Reshaping an antibody against a Corynebacterium transposase

The surface our antibody covers is a stretch of beta strands and an adjoining loop, offering hydrophobic side chains alongside polar and charged ones. It belongs to a DDE-type integrase/transposase/recombinase from Corynebacterium, and our sequence may be one domain of that protein.

The target: MPTTHLCGDITYLRTGQGWMYLATVIDLTTRMIVGWQISERMTTNLVEDALVMAHKAGYVAGNAIVHTDRGSQYTSKQFAAATCRMDVRLSLRSH

The starting antibody Fv: VH: EVQLQQSGTVLARPGASVKMSCEASGYVSIKYWIHWVKQRPGQGLEWIGAIIPLVGKTSYIQKFKGKAKLTAVTSTTSVYMELSSLTNEDSAVYYCTLSDEDQILEYWGQGTLVTVSA VL: EIVLTQSPVTLSVTPGDSVSLSCRASRDVDDRLHWFQQTSHESPRLLIKYASTLASGIPSRFSGSGSGTDFTLSINSVETEDFGMYFCQQDKDFPLTFGGGTKLEIK

This is the structural model for those sequences.
Amino acid sequence: MPTTHLCGDITYLRTGQGWMYLATVIDLTTRMIVGWQISERMTTNLVEDALVMAHKAGYVAGNAIVHTDRGSQYTSKQFAAATCRMDVRLSLRSH
Amino acid sequence: EVQLQQSGTVLARPGASVKMSCEASGYVSIKYWIHWVKQRPGQGLEWIGAIIPLVGKTSYIQKFKGKAKLTAVTSTTSVYMELSSLTNEDSAVYYCTLSDEDQILEYWGQGTLVTVSA
Amino acid sequence: EIVLTQSPVTLSVTPGDSVSLSCRASRDVDDRLHWFQQTSHESPRLLIKYASTLASGIPSRFSGSGSGTDFTLSINSVETEDFGMYFCQQDKDFPLTFGGGTKLEIK
Repeated sequence: MPTTHLCGDITYLRTGQGWMYLATVIDLTTRMIVGWQISERMTTNLVEDALVMAHKAGYVAGNAIVHTDRGSQYTSKQFAAATCRMDVRLSLRSH
Repeated sequence: EVQLQQSGTVLARPGASVKMSCEASGYVSIKYWIHWVKQRPGQGLEWIGAIIPLVGKTSYIQKFKGKAKLTAVTSTTSVYMELSSLTNEDSAVYYCTLSDEDQILEYWGQGTLVTVSA
Repeated sequence: EIVLTQSPVTLSVTPGDSVSLSCRASRDVDDRLHWFQQTSHESPRLLIKYASTLASGIPSRFSGSGSGTDFTLSINSVETEDFGMYFCQQDKDFPLTFGGGTKLEIK
């Protein structure tokens, strides 16, 4: 069931293969993780690919809102373009 | 409250495989690991390996590479360990334990007894 | 992998005695050394985290000290429920490793 409200987040994890960044996209209605990506580097591609996974799987409704913090990955022009292509609006966390 | 429930006792013959489960319940972060620990009768604790269930990444100590295989079920908090090519040396209690990003093994399952005999 | 060596292997004491258990790491683990208790046929229980911090619900007669490679678990005035196995464990590096254990038994 596609959702209209999502939350994006990045965390730093110690693994057996070293430290990695995990980007997740969570459906705020069901609290399911509907997209994710992991990488050694914290880039805009990391957060974009997590959102793309959720979108391709059919979890993202038209005009959905993605809530995030003000991290540079989420405020980049690349991410803004990606959200526009997916008909997703970005909501940045207030202070 | 976090709880880890493990599957029941297994009786197996040499050469067989066994698959046991560990199910976490309660509120857990998405940043968590399930670790597996072996204890033979009257012996100490051996760390086998761990899995990050969300992403499926695993780490094993060398001794158990090829012997143990950790998997996780998508969208649940269930983890499985499969032991292959069983021998008498595999007879033990196997614990699962949960840690967050701090790697503190605070929550332990009740253990699964595996007995391998001809 | 980091080897943890516990000593003594067995420690026989009378309730009321105070004891110290040693754990030595093959490499510097900073303060990432933890202590567990296992009594009877129960699952291990976390006693001490980060070398010296008591876990929730653990009596104050337990204490931990050390850093780097040499660590000590102390029990001030052993009680009857304290008899059992004690393990140190490091999480400085993967793979995680345990010490061989110290058995605390009644004299």

All structures and binding outcomes here are computational estimates, and none has been measured. Numbering runs sequentially along each chain. Antibody residues are marked heavy or light, and the others are the target's.

At the outset, the first two heavy loops lie across the strands, while the light chain meets Arg14 and the loop just beyond it. Each round alters the working design, the best so far, and is compared with it.

We begin by changing heavy leucine 54 to arginine. The leucine nestles against Leu22, Ile33 and Trp36. This is predicted to weaken binding, and the antibody can no longer be placed reliably. A charge is probably unwelcome in such an oily patch.

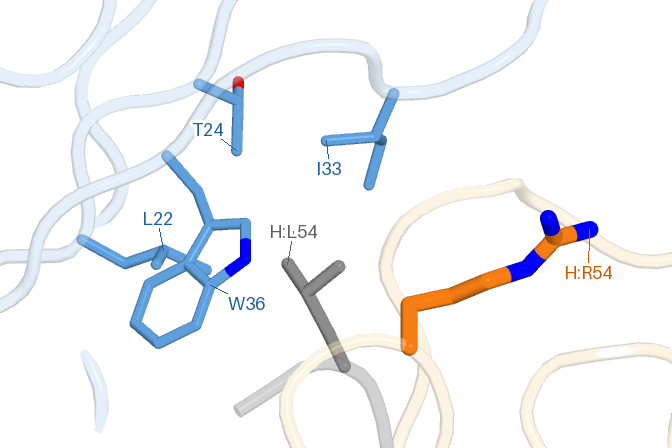
Heavy leucine 54 to arginine near Leu22, Ile33 and Trp36, with the old side chain gray, the new one orange and target residues blue. These views use one predicted model apiece and draw its polar contacts as dashes; the text goes by what most predictions agree on, which may be fewer bonds.

Round two takes heavy threonine 58, whose backbone hydrogen-bonds to Gln17, to glutamate. Predicted binding is essentially unchanged, so we keep threonine. The bond survives, as one might expect when the side chain plays no part in it.

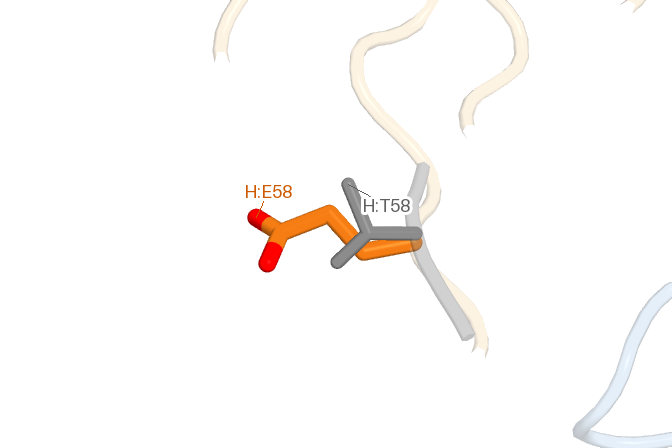
Heavy threonine 58 to glutamate, with no target residue near enough to draw.

Next come heavy isoleucine 52 to serine and heavy leucine 54 to tyrosine. The isoleucine only grazes Thr15, and the leucine sits in its hydrophobic patch. Predicted binding is reduced, and the placement is uncertain. The patch may prefer a compact aliphatic group, though the serine could share the blame.

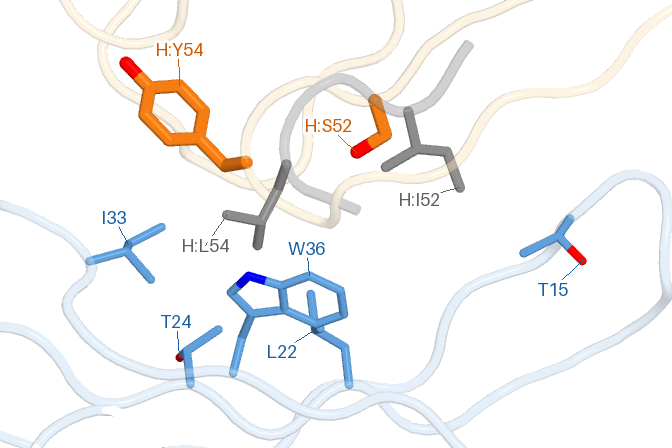
Heavy isoleucine 52 to serine and leucine 54 to tyrosine, overlaid on the earlier pose near Thr15, Leu22, Ile33 and Trp36.

In round four we change heavy lysine 57, which rests on Met20 and Ile38, to isoleucine. This is predicted to strengthen binding, and it enters the working design. The isoleucine touches Thr15, Gln17 and Met20. It likely supplies the hydrocarbon contact without bringing a charge up to methionine.

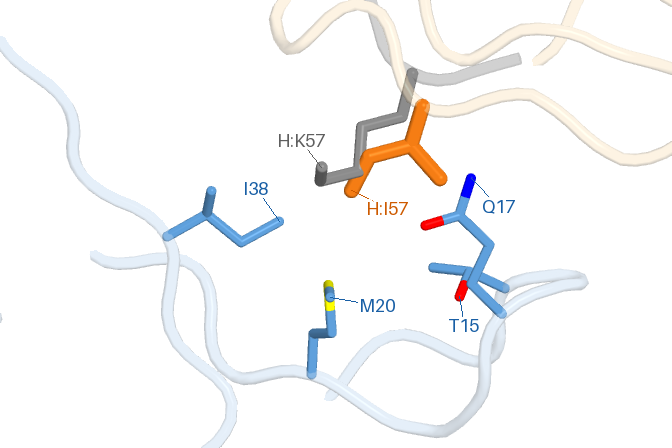
Heavy lysine 57 to isoleucine among Thr15, Gln17, Met20 and Ile38.

Now we pair heavy isoleucine 30 to phenylalanine with light phenylalanine 94 to asparagine. The former contacts Ile33, and the latter lies along Arg14, Thr15 and Gly16. The pair is predicted to be severely damaging, and no dependable structure emerges. Crowding at one site or lost coverage at the other could be responsible.

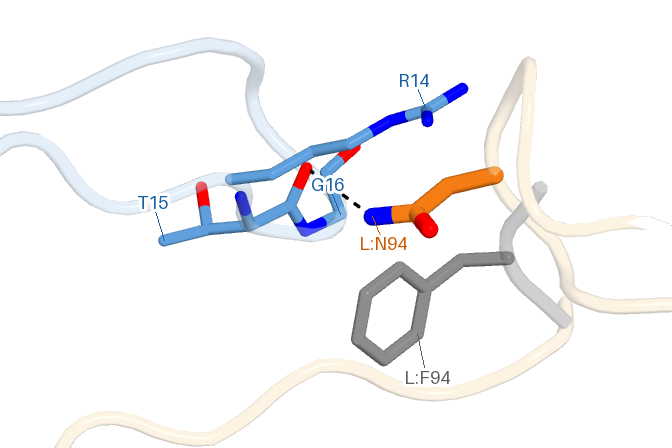
Light phenylalanine 94 to asparagine beside Arg14, Thr15 and Gly16.

Round six changes heavy tryptophan 33, currently against Leu13, to isoleucine. This is expected to hurt binding, and it leaves the pose in doubt. Hydrophobicity alone seems insufficient here, perhaps because the broad ring fills space that isoleucine cannot.

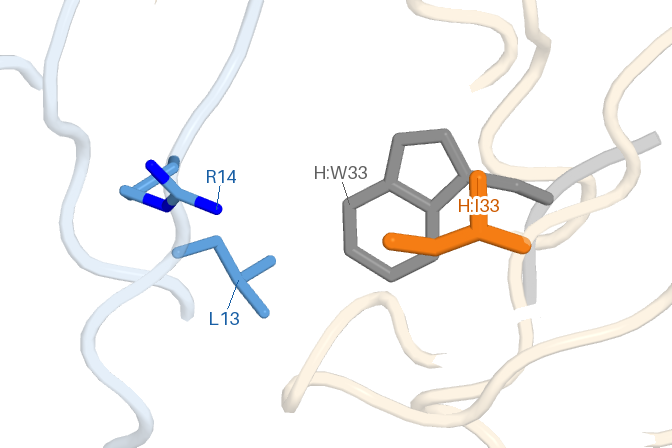
Heavy tryptophan 33 to isoleucine near Leu13 and Arg14.

What about heavy tryptophan 33 to tyrosine, together with light phenylalanine 94 to serine? The old rings cover Leu13 and the stretch from Arg14 to Gly16, respectively. The combination is predicted to diminish binding, again without a trustworthy pose. Both side chains shrink, and either may leave a gap.

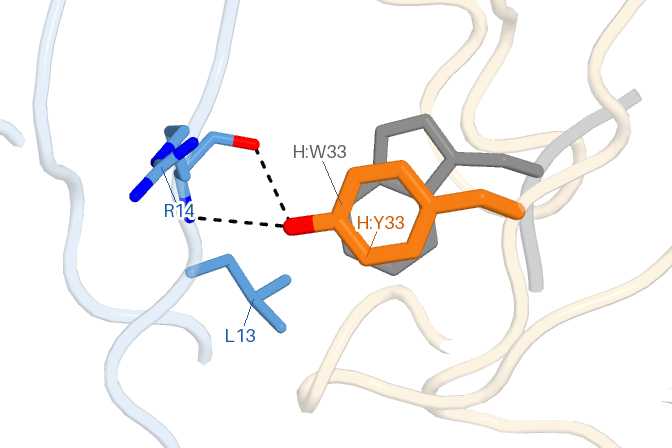
Heavy tryptophan 33 to tyrosine near Leu13 and Arg14.

Round eight changes heavy serine 59, in faint contact with Gly16, to alanine. Predicted binding is reduced, and the model cannot settle on an arrangement. So slight a contact does not explain the loss.

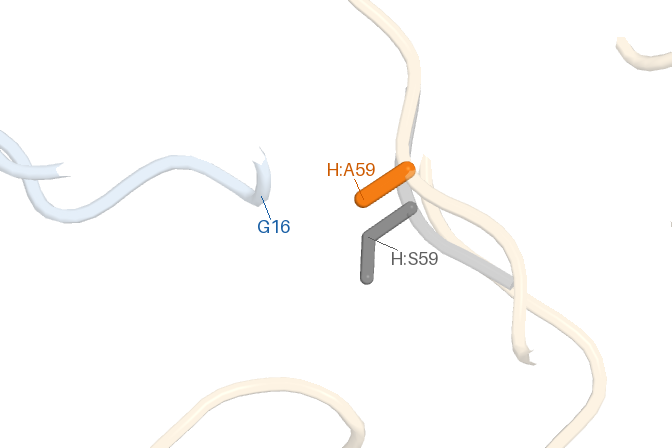
Heavy serine 59 to alanine next to Gly16.

Still carrying only the change at heavy 57, we try heavy valine 28 to isoleucine and heavy glutamine 103 to glycine. The valine has no consistent partner, and the glutamine just brushes Arg14. Together they are predicted to be advantageous, and both stay. Heavy Ile28 reaches Ile33, the glycine makes no lasting contact, and heavy Trp33 gains a hydrogen bond to the Arg14 backbone. Meanwhile heavy Lys31 leaves Leu22 and Thr24, and heavy Ile57 leaves Thr15. Longer reach or extra room might explain the gain, but we cannot separate them.

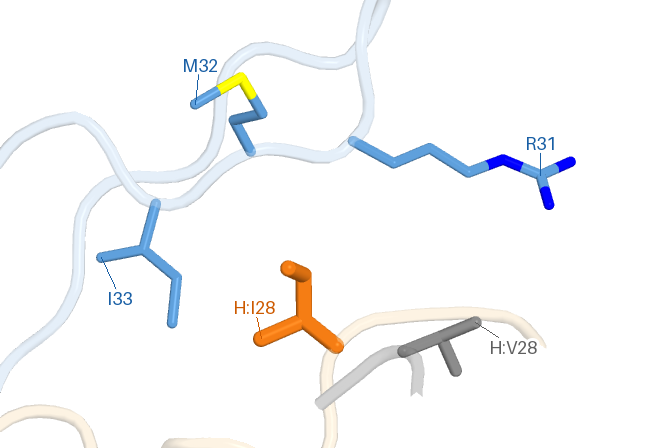
Heavy valine 28 to isoleucine beside Arg31, Met32 and Ile33.

Round ten changes heavy glutamate 101, which has no regular contact with the target, to asparagine. This is predicted to weaken binding sharply. The asparagine skims Thr11 and Leu13. Heavy Lys31 and Ile57 pick up packing, but heavy Ile28 loses Ile33 and heavy Trp33 loses its hydrogen bond. The glutamate may therefore act indirectly, by holding the loops in position.

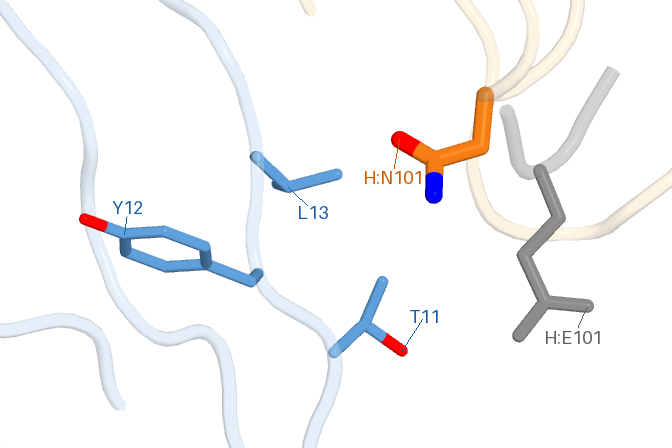
Heavy glutamate 101 to asparagine near Thr11, Tyr12 and Leu13.

We turn to heavy isoleucine 28 to methionine and light arginine 32 to tryptophan. The isoleucine touches Ile33, while the arginine sits near the similarly charged Arg14. Predicted binding is improved, and the working design takes both. The methionine spans Ile26 and Ile33, the tryptophan lies against Arg14 and Trp19, and heavy Ile57 now contacts Ile38. Wider hydrophobic coverage and relief of charge repulsion are both plausible contributors.

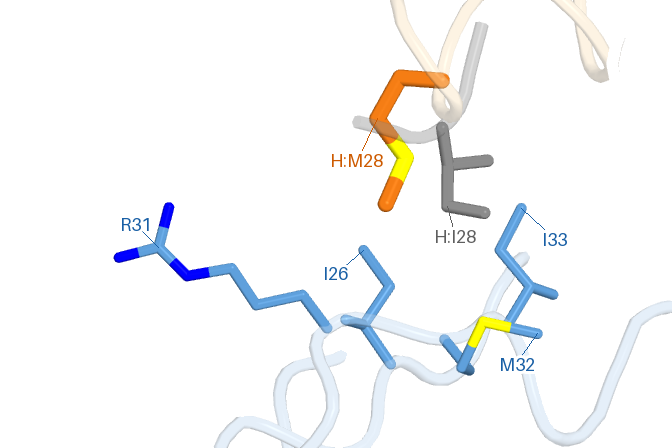
Heavy isoleucine 28 to methionine by Ile26, Arg31, Met32 and Ile33.

Round twelve combines heavy isoleucine 30 to tyrosine with heavy isoleucine 57 to valine. The first leans on Ile33, the second on Met20 and Ile38. This is expected to hurt binding badly, and the pose is unresolved. A ring may be too bulky at heavy 30, or valine too short at heavy 57.

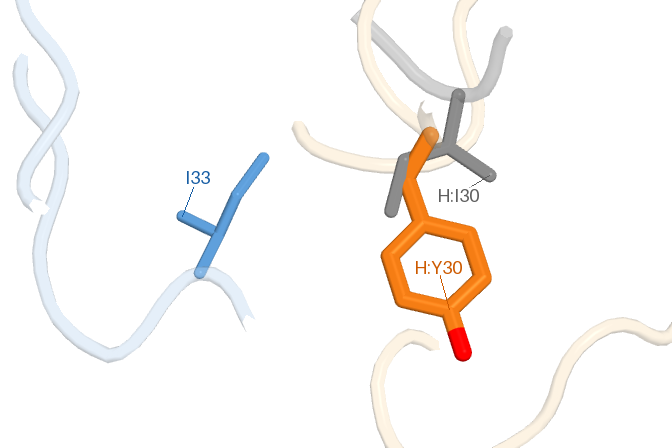
Heavy isoleucine 30 to tyrosine beside Ile33.

Next is heavy tryptophan 33 to tyrosine with light tryptophan 32 to glutamate. The heavy tryptophan covers Arg14 and Thr15 and bonds to the Arg14 backbone, while the light one covers Arg14 and Trp19. Predicted binding is greatly reduced. The tyrosine keeps the hydrogen bond and the glutamate forms a salt bridge with Arg14, but the packing of both tryptophans disappears. Heavy Tyr27 and Met28 also stop packing against Ile33. Polar bonds apparently cannot make up for that much lost surface.

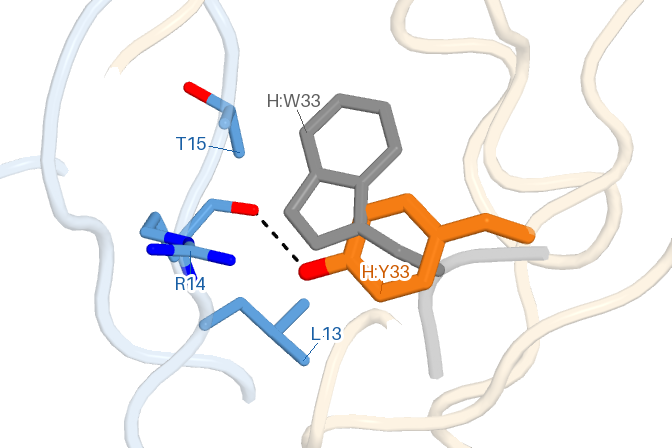
Heavy tryptophan 33 to tyrosine near Leu13, Arg14 and Thr15.

In round fourteen we change heavy tyrosine 27 to tryptophan and light lysine 92 to phenylalanine. The tyrosine lies on Met32 and Ile33 and hydrogen-bonds to the Ile33 backbone, and the lysine's backbone bonds to Arg14. The pair is predicted to diminish binding. The light-chain bond persists, but the tryptophan retains only Met32, heavy Met28 loses Ile33, and heavy Ile57 loses Ile38. That suggests a poorer fit at heavy 27, though this change is not tested alone.

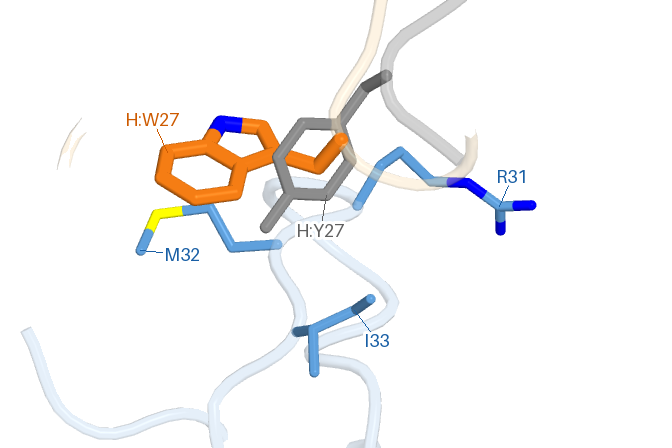
Heavy tyrosine 27 to tryptophan near Arg31, Met32 and Ile33.

Round fifteen changes light phenylalanine 94, now lying on Thr15 and Gly16, to arginine. This is predicted to boost binding, and we adopt it. The arginine preserves both contacts and adds a hydrogen bond to the Arg14 backbone, while light Asp93 now touches and hydrogen-bonds to Gln17. Arginine probably works because it is long enough to cover the loop and can also donate to a backbone oxygen.

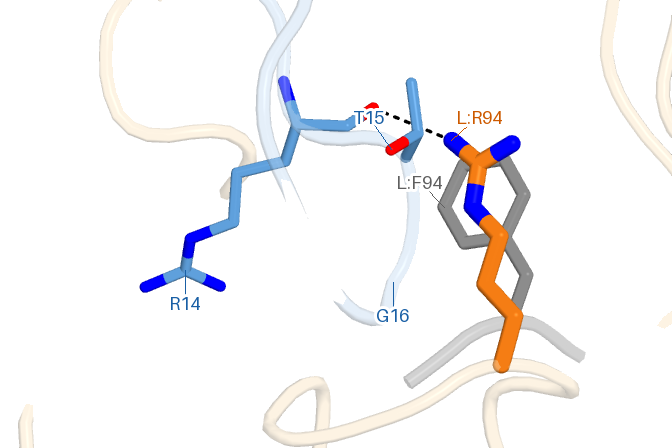
Light phenylalanine 94 to arginine along Arg14, Thr15 and Gly16.

Then we try heavy lysine 31 to glutamine with heavy tryptophan 33 to valine. The lysine forms a salt bridge with Asp9 and a hydrogen bond with Thr11. The tryptophan contacts Leu13 and Met20 and bonds to the Arg14 backbone. These changes are predicted to be highly damaging, leaving no credible pose. Glutamine lacks the charge and valine lacks the ring, and either loss could matter.

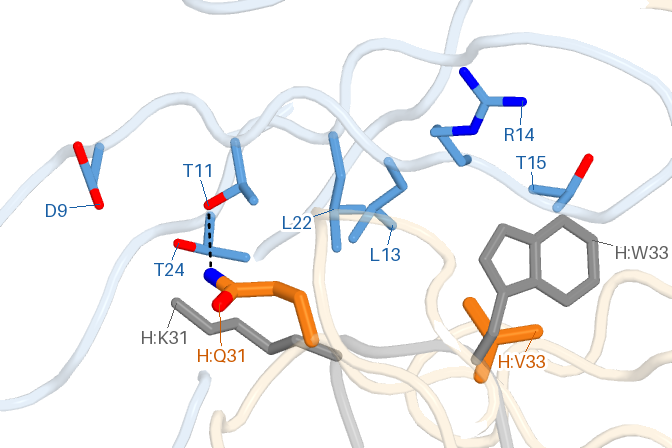
Heavy lysine 31 to glutamine and tryptophan 33 to valine near Asp9, Thr11, Leu13 and Arg14.

The best design is thus the one from round fifteen, carrying heavy Met28, Ile57 and Gly103 with light Trp32 and Arg94. Its interface is modelled with confidence, and its predicted binding is far better than at the start.

Its sequence: VH: EVQLQQSGTVLARPGASVKMSCEASGYMSIKYWIHWVKQRPGQGLEWIGAIIPLVGITSYIQKFKGKAKLTAVTSTTSVYMELSSLTNEDSAVYYCTLSDEDGILEYWGQGTLVTVSA VL: EIVLTQSPVTLSVTPGDSVSLSCRASRDVDDWLHWFQQTSHESPRLLIKYASTLASGIPSRFSGSGSGTDFTLSINSVETEDFGMYFCQQDKDRPLTFGGGTKLEIK

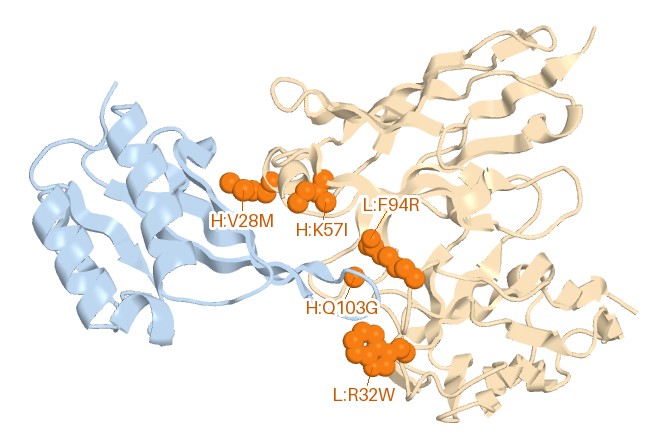
The whole final complex, target pale blue and antibody pale orange, with side chains that differ from the start as orange spheres.

So what does this target want? Across the strands, the predictions favor aliphatic side chains: heavy Leu54 against Leu22, Ile33 and Trp36, with heavy Val55 beside it, and heavy Ile57 on Met20 and Ile38. With evidence only from paired changes, they also favor heavy Tyr27, Met28 and Ile30 around Ile33, and a positive charge at heavy 31 facing Asp9.

Around Arg14 and its loop, they favor large side chains that cover surface: tryptophan at heavy 33 and probably light 32, and arginine at light 94. Heavy 33 and light 94 also hydrogen-bond to the target's backbone.

They argue against arginine at heavy 54, smaller residues at heavy 33 and, more tentatively, rings at heavy 30 or trading aromatic packing for a salt bridge. They also favor keeping heavy Ser59 and Glu101, since a residue with little direct contact can still matter to predicted binding.